This is an exercise in reading an interface. The target is the AIDA repeat-containing protein from Escherichia coli, which may be shown here as just one domain. The binder is a minibinder of 65 residues.

Target sequence: MLLENGGALLVRNGHQATNTTINSGGRQRVFSGGSATSTIINSSGEQEVSSGGSVTDTIINSGGRQRVSSGGSAIKTTIADGGRLQVDAGGSASQV

Starting design: MKTIKSLWLDLKDDDYEAAVFDKDGNLESILKKISPEDIEEILEAFKNDDNERLYAILDRIEKRQ

Predicted starting complex, target first:
Amino acid sequence: MLLENGGALLVRNGHQATNTTINSGGRQRVFSGGSATSTIINSSGEQEVSSGGSVTDTIINSGGRQRVSSGGSAIKTTIADGGRLQVDAGGSASQV
Amino acid sequence: MKTIKSLWLDLKDDDYEAAVFDKDGNLESILKKISPEDIEEILEAFKNDDNERLYAILDRIEKRQ
């Protein structure tokens, strides 16, 4: 699935997103029992993981951002040169 | 009084850098050339919302130069 140009995907309620690519202006939000696996975040793309959300195997390329808010969980995030991981207190990020 | 509430972790020229911010978004510290072990400790402290532990980690890293 491709997210860009203001496109946003909300992943919650036991739903799962797989193999998402987030380009400029795209946004993926994972919370409340949602999950995402194998997300690629490119320049100006954003993945947000908050309370009850879980993401695994995210790659943050140059200019991309992953944000893990309180109650969110991210495992196996890879940060490439120019990528950014943001973690708020209470957020869980491991295997970075 | 101050509490650290967020962290930015960047990879720049193959070196990890961390910036930590208080609840108001003010920059508290920048940590450069931190090791994978430092990253794991910082992330664990954030997971547990353990500011006392986090400040101890930051102080240790800053003294290491």
């Amino acid at each position: 699935m491709l997210l860009e140009n203001g496109g946003a995907l909300l992943v919650r309620n036991g739903h799962q997103a797989t193999n998402t690519t987030i380009n400029s202006g795209g946004r993926q939000r994972v919370f409340s029992g949602g999950s995402a696996t194998s997300t690629i975040i490119n320049s100006s793309g954003e993945q947000e993981v908050s309370s009850g959300g879980s993401v695994t195997d995210t790659i943050i390329n140059s200019g991309g951002r992953q944000r893990v808010s309180s109650g969110g969980s991210a495992i196996k995030t890879t940060i490439a040169d120019g990528g950014r991981l943001q973690v708020d207190a209470g957020g869980s990020a491991s295997q970075v | 009084m101050k509490t650290i509430k967020s962290l930015w972790l960047d990879l720049k020229d193959d070196d990890y850098e961390a910036a930590v911010f208080d609840k108001d978004g003010n920059l508290e510290s920048i940590l450069k050339k931190i090791s994978p072990e430092d990253i794991e400790e910082i992330l664990e402290a954030f997971k547990n919302d353990d500011n006392e532990r986090l400040y101890a980690i930051l102080d240790r890293i800053e003294k290491r130069q």

Every structure and every outcome here is computed, and no binding has been tested in the laboratory.

The starting design lays its first strand, K5 to L11, along the edge of the target. Backbone hydrogen bonds join the two chains: binder K5 with target A89, L7 with V87, L9 with L85 and L11 with G82. As the binder's numbers rise, the target's fall. Between these pairings, the binder's W8 rests on target R84 and Q86, and its D10 forms a salt bridge with R84. In the loop after the strand, the binder's D13 makes a backbone hydrogen bond to target D81, although the two acidic side chains sit close together. The binder's first helix covers the other end of the site: L43 reaches target A93 and V96, F46 covers V87, D88 and A89, and K47 lies against S92.

Each variant below changes the template, meaning the best design so far. An edit joins the template only if the variant is predicted to bind better. Try to guess each answer before reading the solution.

Problem. The first edit is L9Y. L9 is in the middle of the binder's first strand, where its side chain packs against target I79 and L85 while its backbone pairs with L85. Tyrosine is larger, aromatic and carries a hydroxyl. Is the L9Y variant worth pursuing for binding?

Solution. No, it is predicted to bind far worse, and the template stays as it was. The model finds no reliable placement for this variant, so there are no new contacts to read. A likely reason is that the bulkier, more polar ring doesn't suit the greasy spot that leucine fills between I79 and L85.

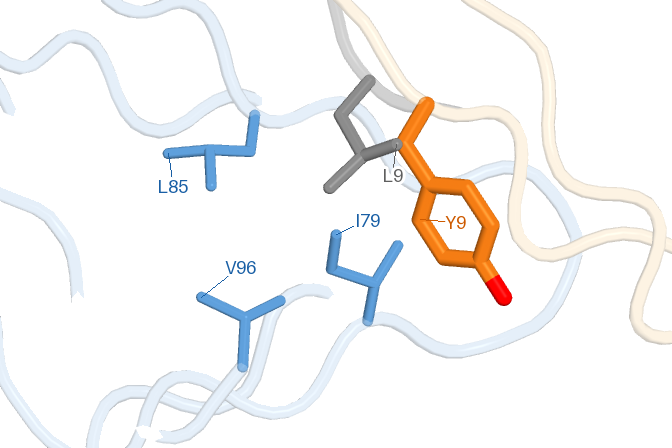
L9Y laid onto the template's pose, with the old side chain in gray, the new one in orange and target residues I79, L85 and V96 in blue. Each close-up shows one of several predicted models, with close polar atoms joined by dashes; the text follows the consensus of the predictions, so the two can differ.

Problem. The next edit is L11F, at the end of the same strand. L11 packs on target I79, A80 and D81, and its backbone bonds with G82. Phenylalanine is also oily, but larger and flat. Would the L11F variant be a stronger or a weaker candidate for binding the target?

Solution. Neither; it is predicted to be about equivalent, and the template is kept. F11 still packs on I79 and A80 and keeps the backbone pairing with G82, but loses its contact with D81. One oily side chain seems able to stand in for another here.

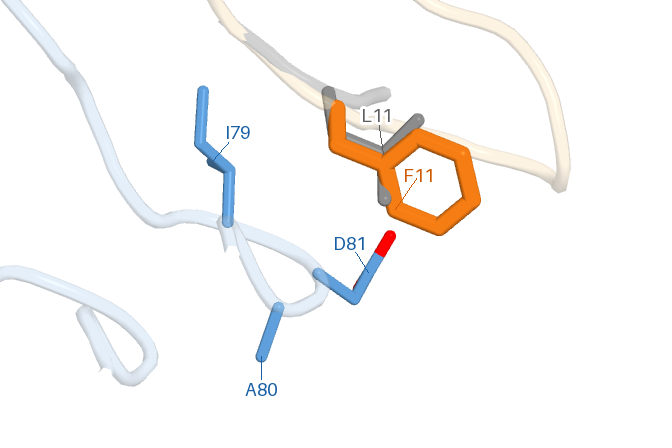
L11F beside target residues I79, A80 and D81.

Problem. Back at position 9, the edit is L9M. The leucine touches target I79 and L85, as before. Methionine is similarly oily, but longer and more flexible. Is there any predicted binding benefit from L9M?

Solution. None. It is a predicted liability, and the template is unchanged. M9 keeps both its backbone pairing and its side-chain contact with L85, but no longer reaches I79. That lost oily contact probably accounts for at least part of the drop.

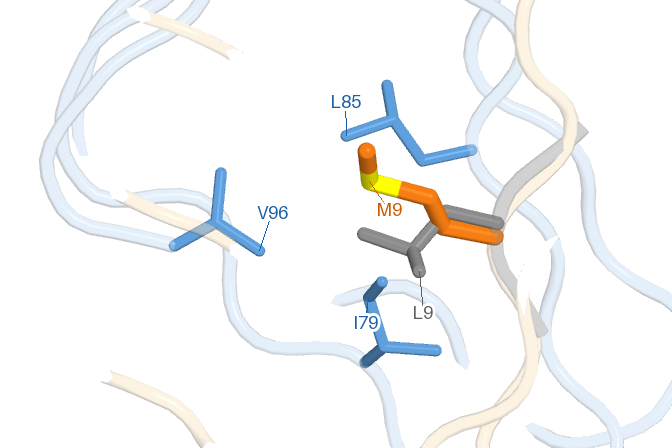
L9M beside target residues I79, L85 and V96.

Problem. The edit K47D moves to the binder's helix. K47 lies against target S92, its only listed contact. Aspartate is shorter and reverses the charge. What does K47D do to the predicted strength of the complex?

Solution. It weakens it greatly, by prediction, so K47 stays. The model can't settle on a dependable pose, which leaves no new contacts to compare. The shorter side chain and the switch from positive to negative are both plausible causes, and this one variant can't separate them.

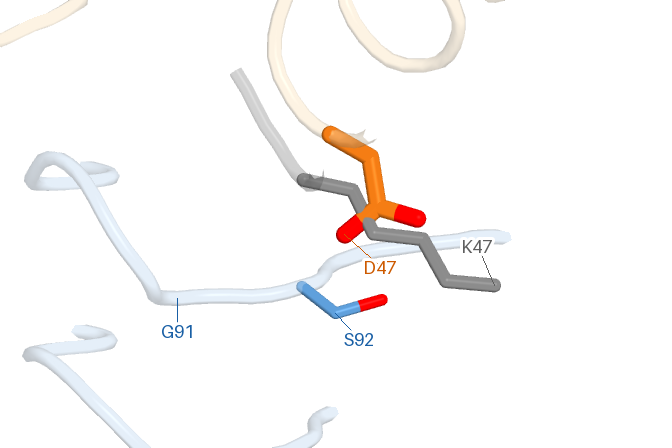
K47D beside target residues G91 and S92.

Problem. The edit L7E returns to the first strand. L7 pairs with target V87 through its backbone and also rests its side chain on V87. Glutamate brings a negative charge. Is the L7E variant predicted to be a poorer binder of the target than the template?

Solution. Yes, a far poorer binder by prediction, and L7 remains. Again the model gives no trustworthy placement. Glutamate's charge is a likely problem, since it would replace an oily side chain that sits against an oily valine.

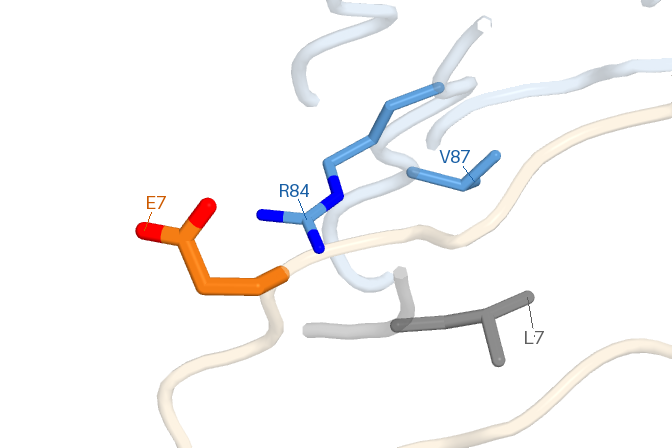
L7E laid onto the template's pose, beside target residues R84 and V87.

Problem. The edit is W8I, one position along. W8 spreads over target R84 and Q86. Isoleucine is still oily but smaller, and it has no aromatic ring. Is the W8I variant worth pursuing for binding?

Solution. No, it is predicted to bind worse, and W8 stays in the template. I8 still packs on R84 and Q86. Elsewhere, the binder's I39 gains contact with target V96, while D10 no longer packs on R84. These mixed changes don't clearly explain the loss.

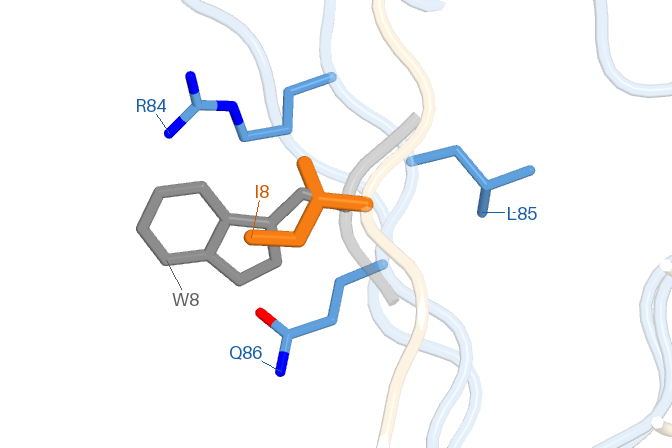
W8I beside target residues R84, L85 and Q86.

Problem. The edit F46L is on the helix. F46 packs on target V87, D88 and A89, and its backbone bonds with G90. Leucine is oily too, but smaller and not aromatic. Would the F46L variant be a stronger or a weaker candidate for binding the target?

Solution. Stronger, according to the prediction, so F46L joins the template. L46 keeps every contact that F46 made. Nearby, the binder's S6 trades its packing on D88 for a hydrogen bond to it, while D14 comes close to D81, acid beside acid. The smaller side chain may simply fit more comfortably, with the new S6 bond a possible help.

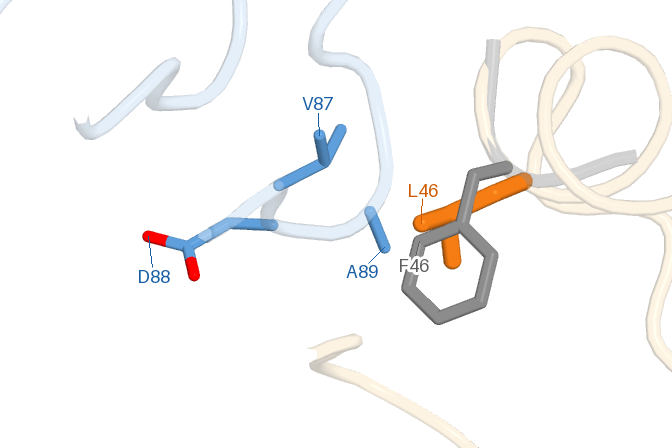
F46L beside target residues V87, D88 and A89.

Problem. On the template that now carries L46, the edit is L11W. L11 packs on target I79, A80 and D81 and pairs with G82 through its backbone. Tryptophan is the largest aromatic side chain. Is there any predicted binding benefit from L11W?

Solution. None; the variant is predicted to bind worse, and L11 stays. W11 keeps all of L11's contacts, but the neighboring loop changes: D13 loses its backbone hydrogen bond to target D81, and D14 is no longer close to that residue. The bulk of tryptophan may be disturbing the loop.

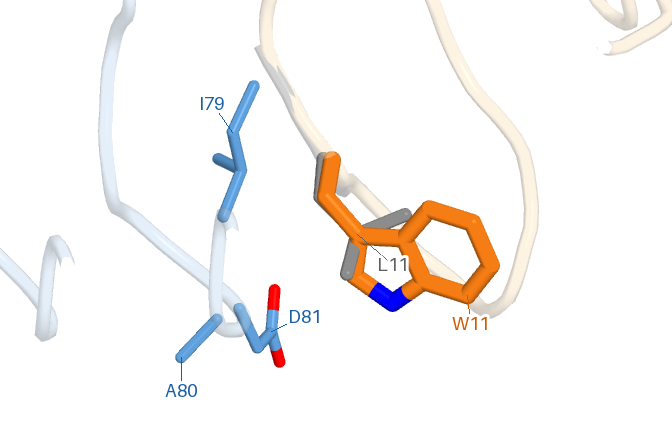
L11W beside target residues I79, A80 and D81.

Problem. The edit S6R is in the first strand. In the current template, S6 makes a hydrogen bond to target D88. Arginine is much longer and positively charged. What does S6R do to the predicted strength of the complex?

Solution. It strengthens it, by prediction, and S6R is carried forward. R6 packs on target Q86 and forms a salt bridge with D88. Pairing a positive side chain with the acidic D88 is the likely gain, along with the extra reach to Q86.

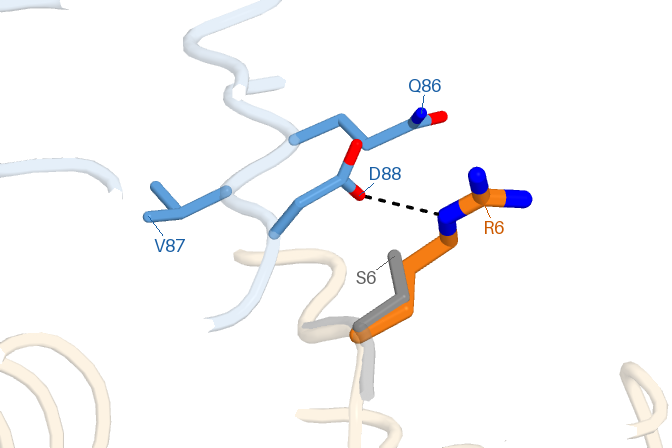
S6R beside target residues Q86, V87 and D88.

Problem. The template now holds R6 and L46, and the edit is L11R. L11 still packs on target I79, A80 and D81, with its backbone bonded to G82. Arginine exchanges an oily side chain for a long, positively charged one. Is the L11R variant predicted to be a poorer binder of the target than the template?

Solution. No, it is predicted to be a better binder, and L11R joins the template. R11 keeps the old packing and adds a hydrogen bond from its side chain to the backbone of I79. Its own backbone now bonds with both G82 and G83. Arginine can offer oily length and hydrogen bonding together, which probably suits this mixed spot.

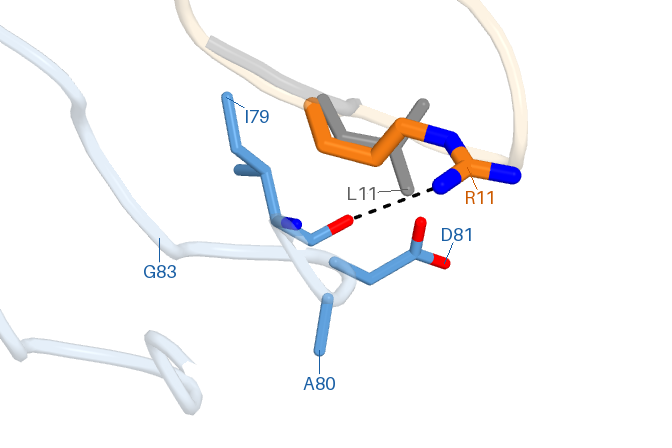
L11R beside target residues I79, A80, D81 and G83.

Problem. The edit Y16H is in the binder's second strand. In the template with R6, R11 and L46, Y16 packs on target I79. Histidine is also a ring, but smaller and more polar. Is the Y16H variant worth pursuing for binding?

Solution. No, it is predicted to bind worse, and Y16 is kept. H16 only grazes I79. The smaller, more polar ring probably covers that oily residue less well.

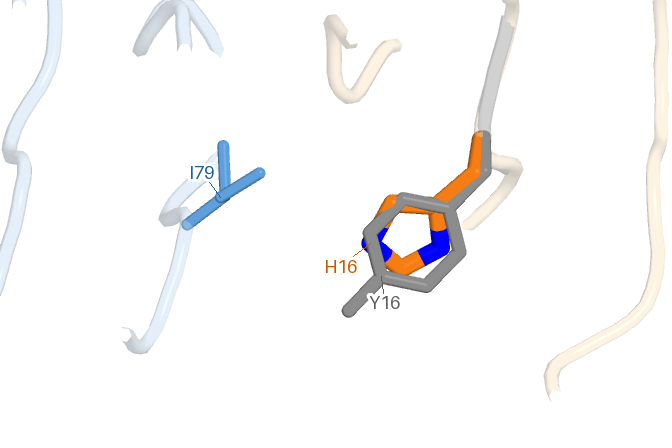
Y16H beside target residue I79.

Problem. W8I comes up again, now on the template with R6, R11 and L46. Here W8 packs on target R84 and Q86 and also makes a hydrogen bond to Q86. Would the W8I variant be a stronger or a weaker candidate for binding the target?

Solution. Neither; this time it is predicted to be about equivalent, and the template keeps W8. I8 again packs on R84 and Q86 but has no hydrogen bond to Q86, and D10 again stops packing on R84. The same edit was predicted to hurt the starting design, so its cost depends on the surrounding sequence. The contacts don't show why.

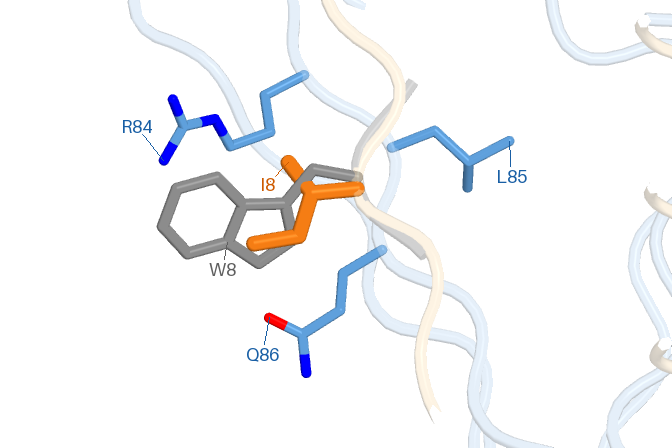
W8I in the later template, beside target residues R84, L85 and Q86.

Problem. The edit is L7M. In this template, L7's listed contact is its backbone pairing with target V87. Methionine is oily, flexible and uncharged. Is there any predicted binding benefit from L7M?

Solution. No benefit and no harm, by prediction, so L7 stays. M7 keeps the backbone pairing with V87. The swap preserves the oily character of the position, which is probably why little changes.

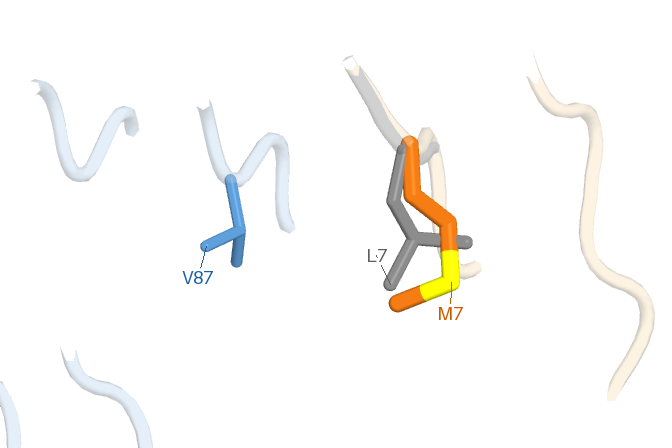
L7M beside target residue V87.

Problem. At the same position, the edit is L7P. L7 pairs with target V87 through its backbone. Proline is also nonpolar, but its side chain loops back onto its own backbone. What does L7P do to the predicted strength of the complex?

Solution. It weakens it greatly, by prediction, and the template holds. No dependable pose emerges. Proline lacks the backbone N–H that strands commonly use for pairing, so it is likely to disrupt the strand where the two chains meet.

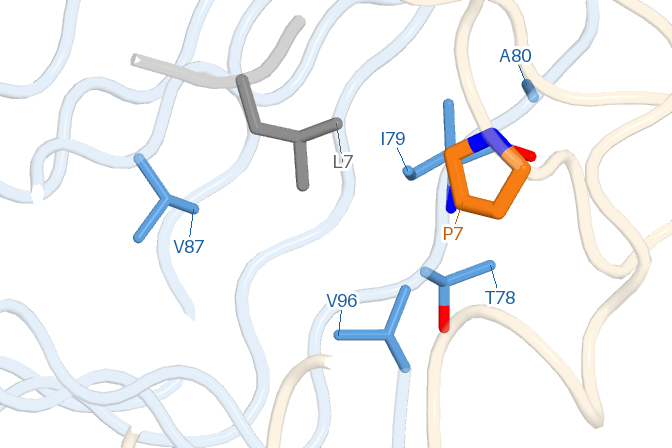
L7P laid onto the template's pose, beside target residues T78, I79, A80, V87 and V96.

Problem. The edit R11Q tests the arginine brought in earlier. R11 packs on target I79, A80 and D81, its side chain bonds to the backbone of I79, and its backbone bonds with G82 and G83. Glutamine is polar as well, but shorter and uncharged. Is the R11Q variant predicted to be a poorer binder of the target than the template?

Solution. Yes, a far poorer binder by prediction, so R11 stays. Q11 keeps the packing and the G82 pairing, but loses the hydrogen bond to I79's backbone and the bond with G83. Polarity alone seems not to be enough; arginine's length, charge or both probably matter.

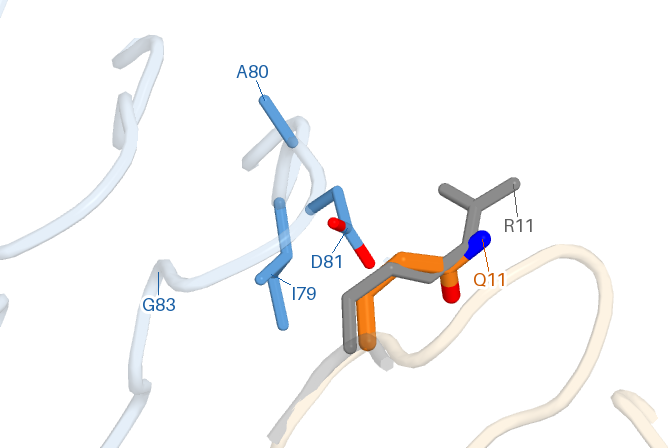
R11Q beside target residues I79, A80, D81 and G83.

Problem. The edit D14H is in the loop after the first strand. D14 makes a backbone hydrogen bond to target D81, while its negative side chain sits near that residue's own negative charge. Histidine removes the binder's acid. Is the D14H variant worth pursuing for binding?

Solution. Not for binding; it is predicted to be about unchanged, and D14 is kept. H14 retains the backbone bond and adds another hydrogen bond to D81. Easing the clash of like charges looks sensible on paper, but here it brings no predicted gain, and the contacts don't say why.

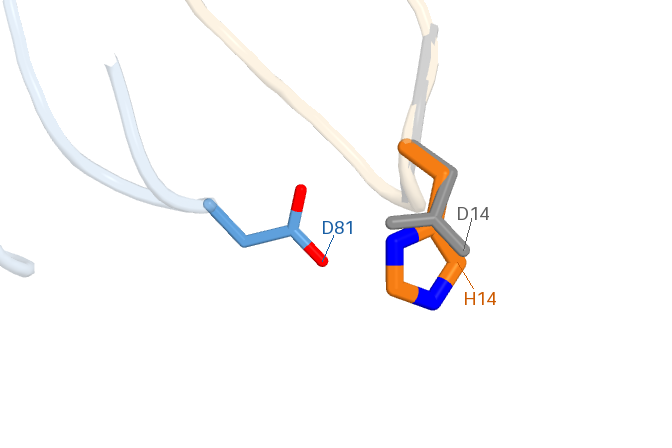
D14H beside target residue D81.

Problem. The edit L7H goes back to position 7, where L7 pairs with target V87 through its backbone. Histidine brings a polar ring. Would the L7H variant be a stronger or a weaker candidate for binding the target?

Solution. Much weaker, according to the prediction, and L7 remains. The model offers no convincing placement. A polar ring is probably a poor replacement for an oily side chain here, in line with the earlier loss for glutamate and the tolerance for methionine.

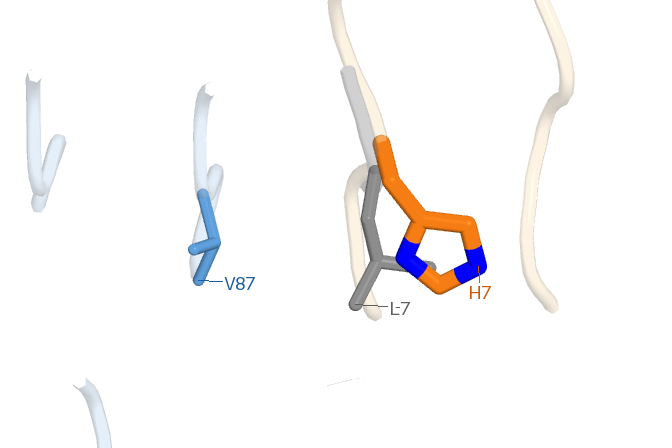
L7H beside target residue V87.

Problem. The edit R6A shortens the other arginine added to the strand. R6 packs on target Q86 and forms a salt bridge with D88. Alanine is small and uncharged. Is there any predicted binding benefit from R6A?

Solution. None. It is a serious predicted liability, and R6 stays. A6 has only faint contact with V87 and D88. Losing the salt bridge and the cover over Q86 is the likely cause.

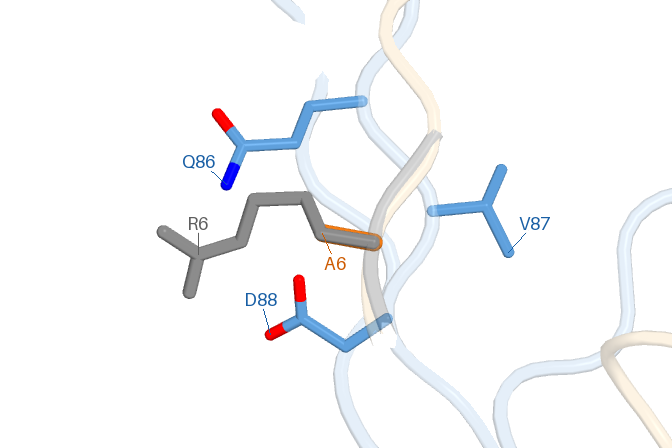
R6A beside target residues Q86, V87 and D88.

Problem. The edit I4V sits just before the first strand. I4 has no steady contact with the target. Valine is slightly smaller and equally oily. What does I4V do to the predicted strength of the complex?

Solution. It weakens it, by prediction, and I4 is retained. V4 brushes target A89, while the binder's R6 comes near the target's R67, positive beside positive. That crowding of like charges may contribute, but such small changes don't fully explain the result.

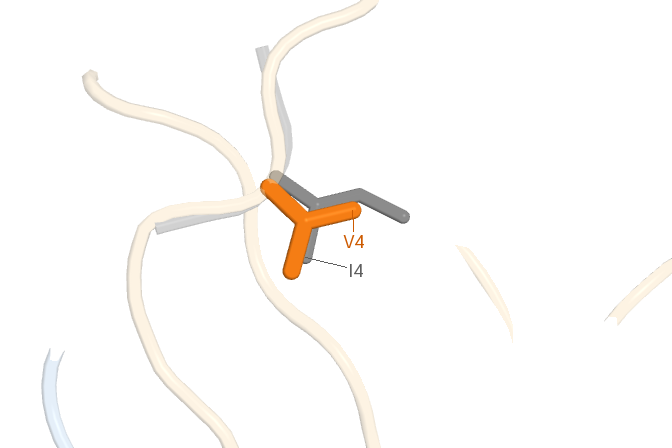
I4V at the start of the binder's first strand, with no target residue close enough to be drawn.

The best design overall is therefore the template carrying S6R/L11R/F46L, which is predicted to bind far better than the starting design.

Final design: MKTIKRLWLDRKDDDYEAAVFDKDGNLESILKKISPEDIEEILEALKNDDNERLYAILDRIEKRQ

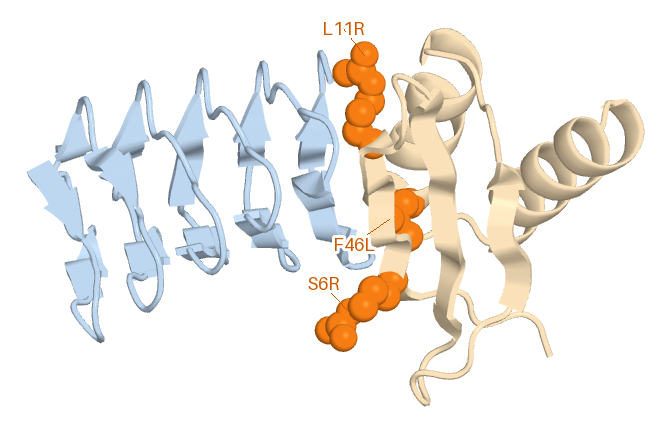
The whole final complex, with the target in pale blue, the binder in pale orange and the side chains of S6R, L11R and F46L as orange spheres.

What does this target want from a binder? The predictions favor a strand that pairs along the target's edge from A89 to G82, backed by a helix over V87 to V96.

Within that strand, position 7 favors a flexible oily side chain: leucine and methionine come out alike, while glutamate, histidine and proline are all heavily penalized. Position 9 favors leucine, which touches both I79 and L85; methionine is worse and tyrosine far worse. Position 6 favors arginine, which can pair with the acidic D88, over serine or alanine. Position 11 favors arginine over leucine, and strongly over glutamine. Among the oily choices there, phenylalanine matches leucine, but tryptophan does worse.

Position 8 is less clear. Isoleucine is predicted to cost binding in the starting design but not in the later template, so tryptophan is the more cautious choice. D10 keeps its salt bridge with R84 in the final design, though no variant tests it directly.

Around the strand, tyrosine at position 16 is preferred to histidine for covering I79. The loop's backbone bonds to D81 are worth keeping, while the side chain at position 14 seems to matter little. Position 4 favors isoleucine over valine, for reasons the contacts leave open.

On the helix, position 46 favors leucine over phenylalanine, and position 47 favors lysine over aspartate. L43, resting on A93 and V96, is untested but remains part of the final interface.

Overall, the predictions advise against putting charge or proline at position 7, oversized rings at positions 9 and 11, or a negative charge at position 47. They also show that keeping the same contacts doesn't guarantee the same result, so each edit deserves its own check, and the final design still needs a laboratory test.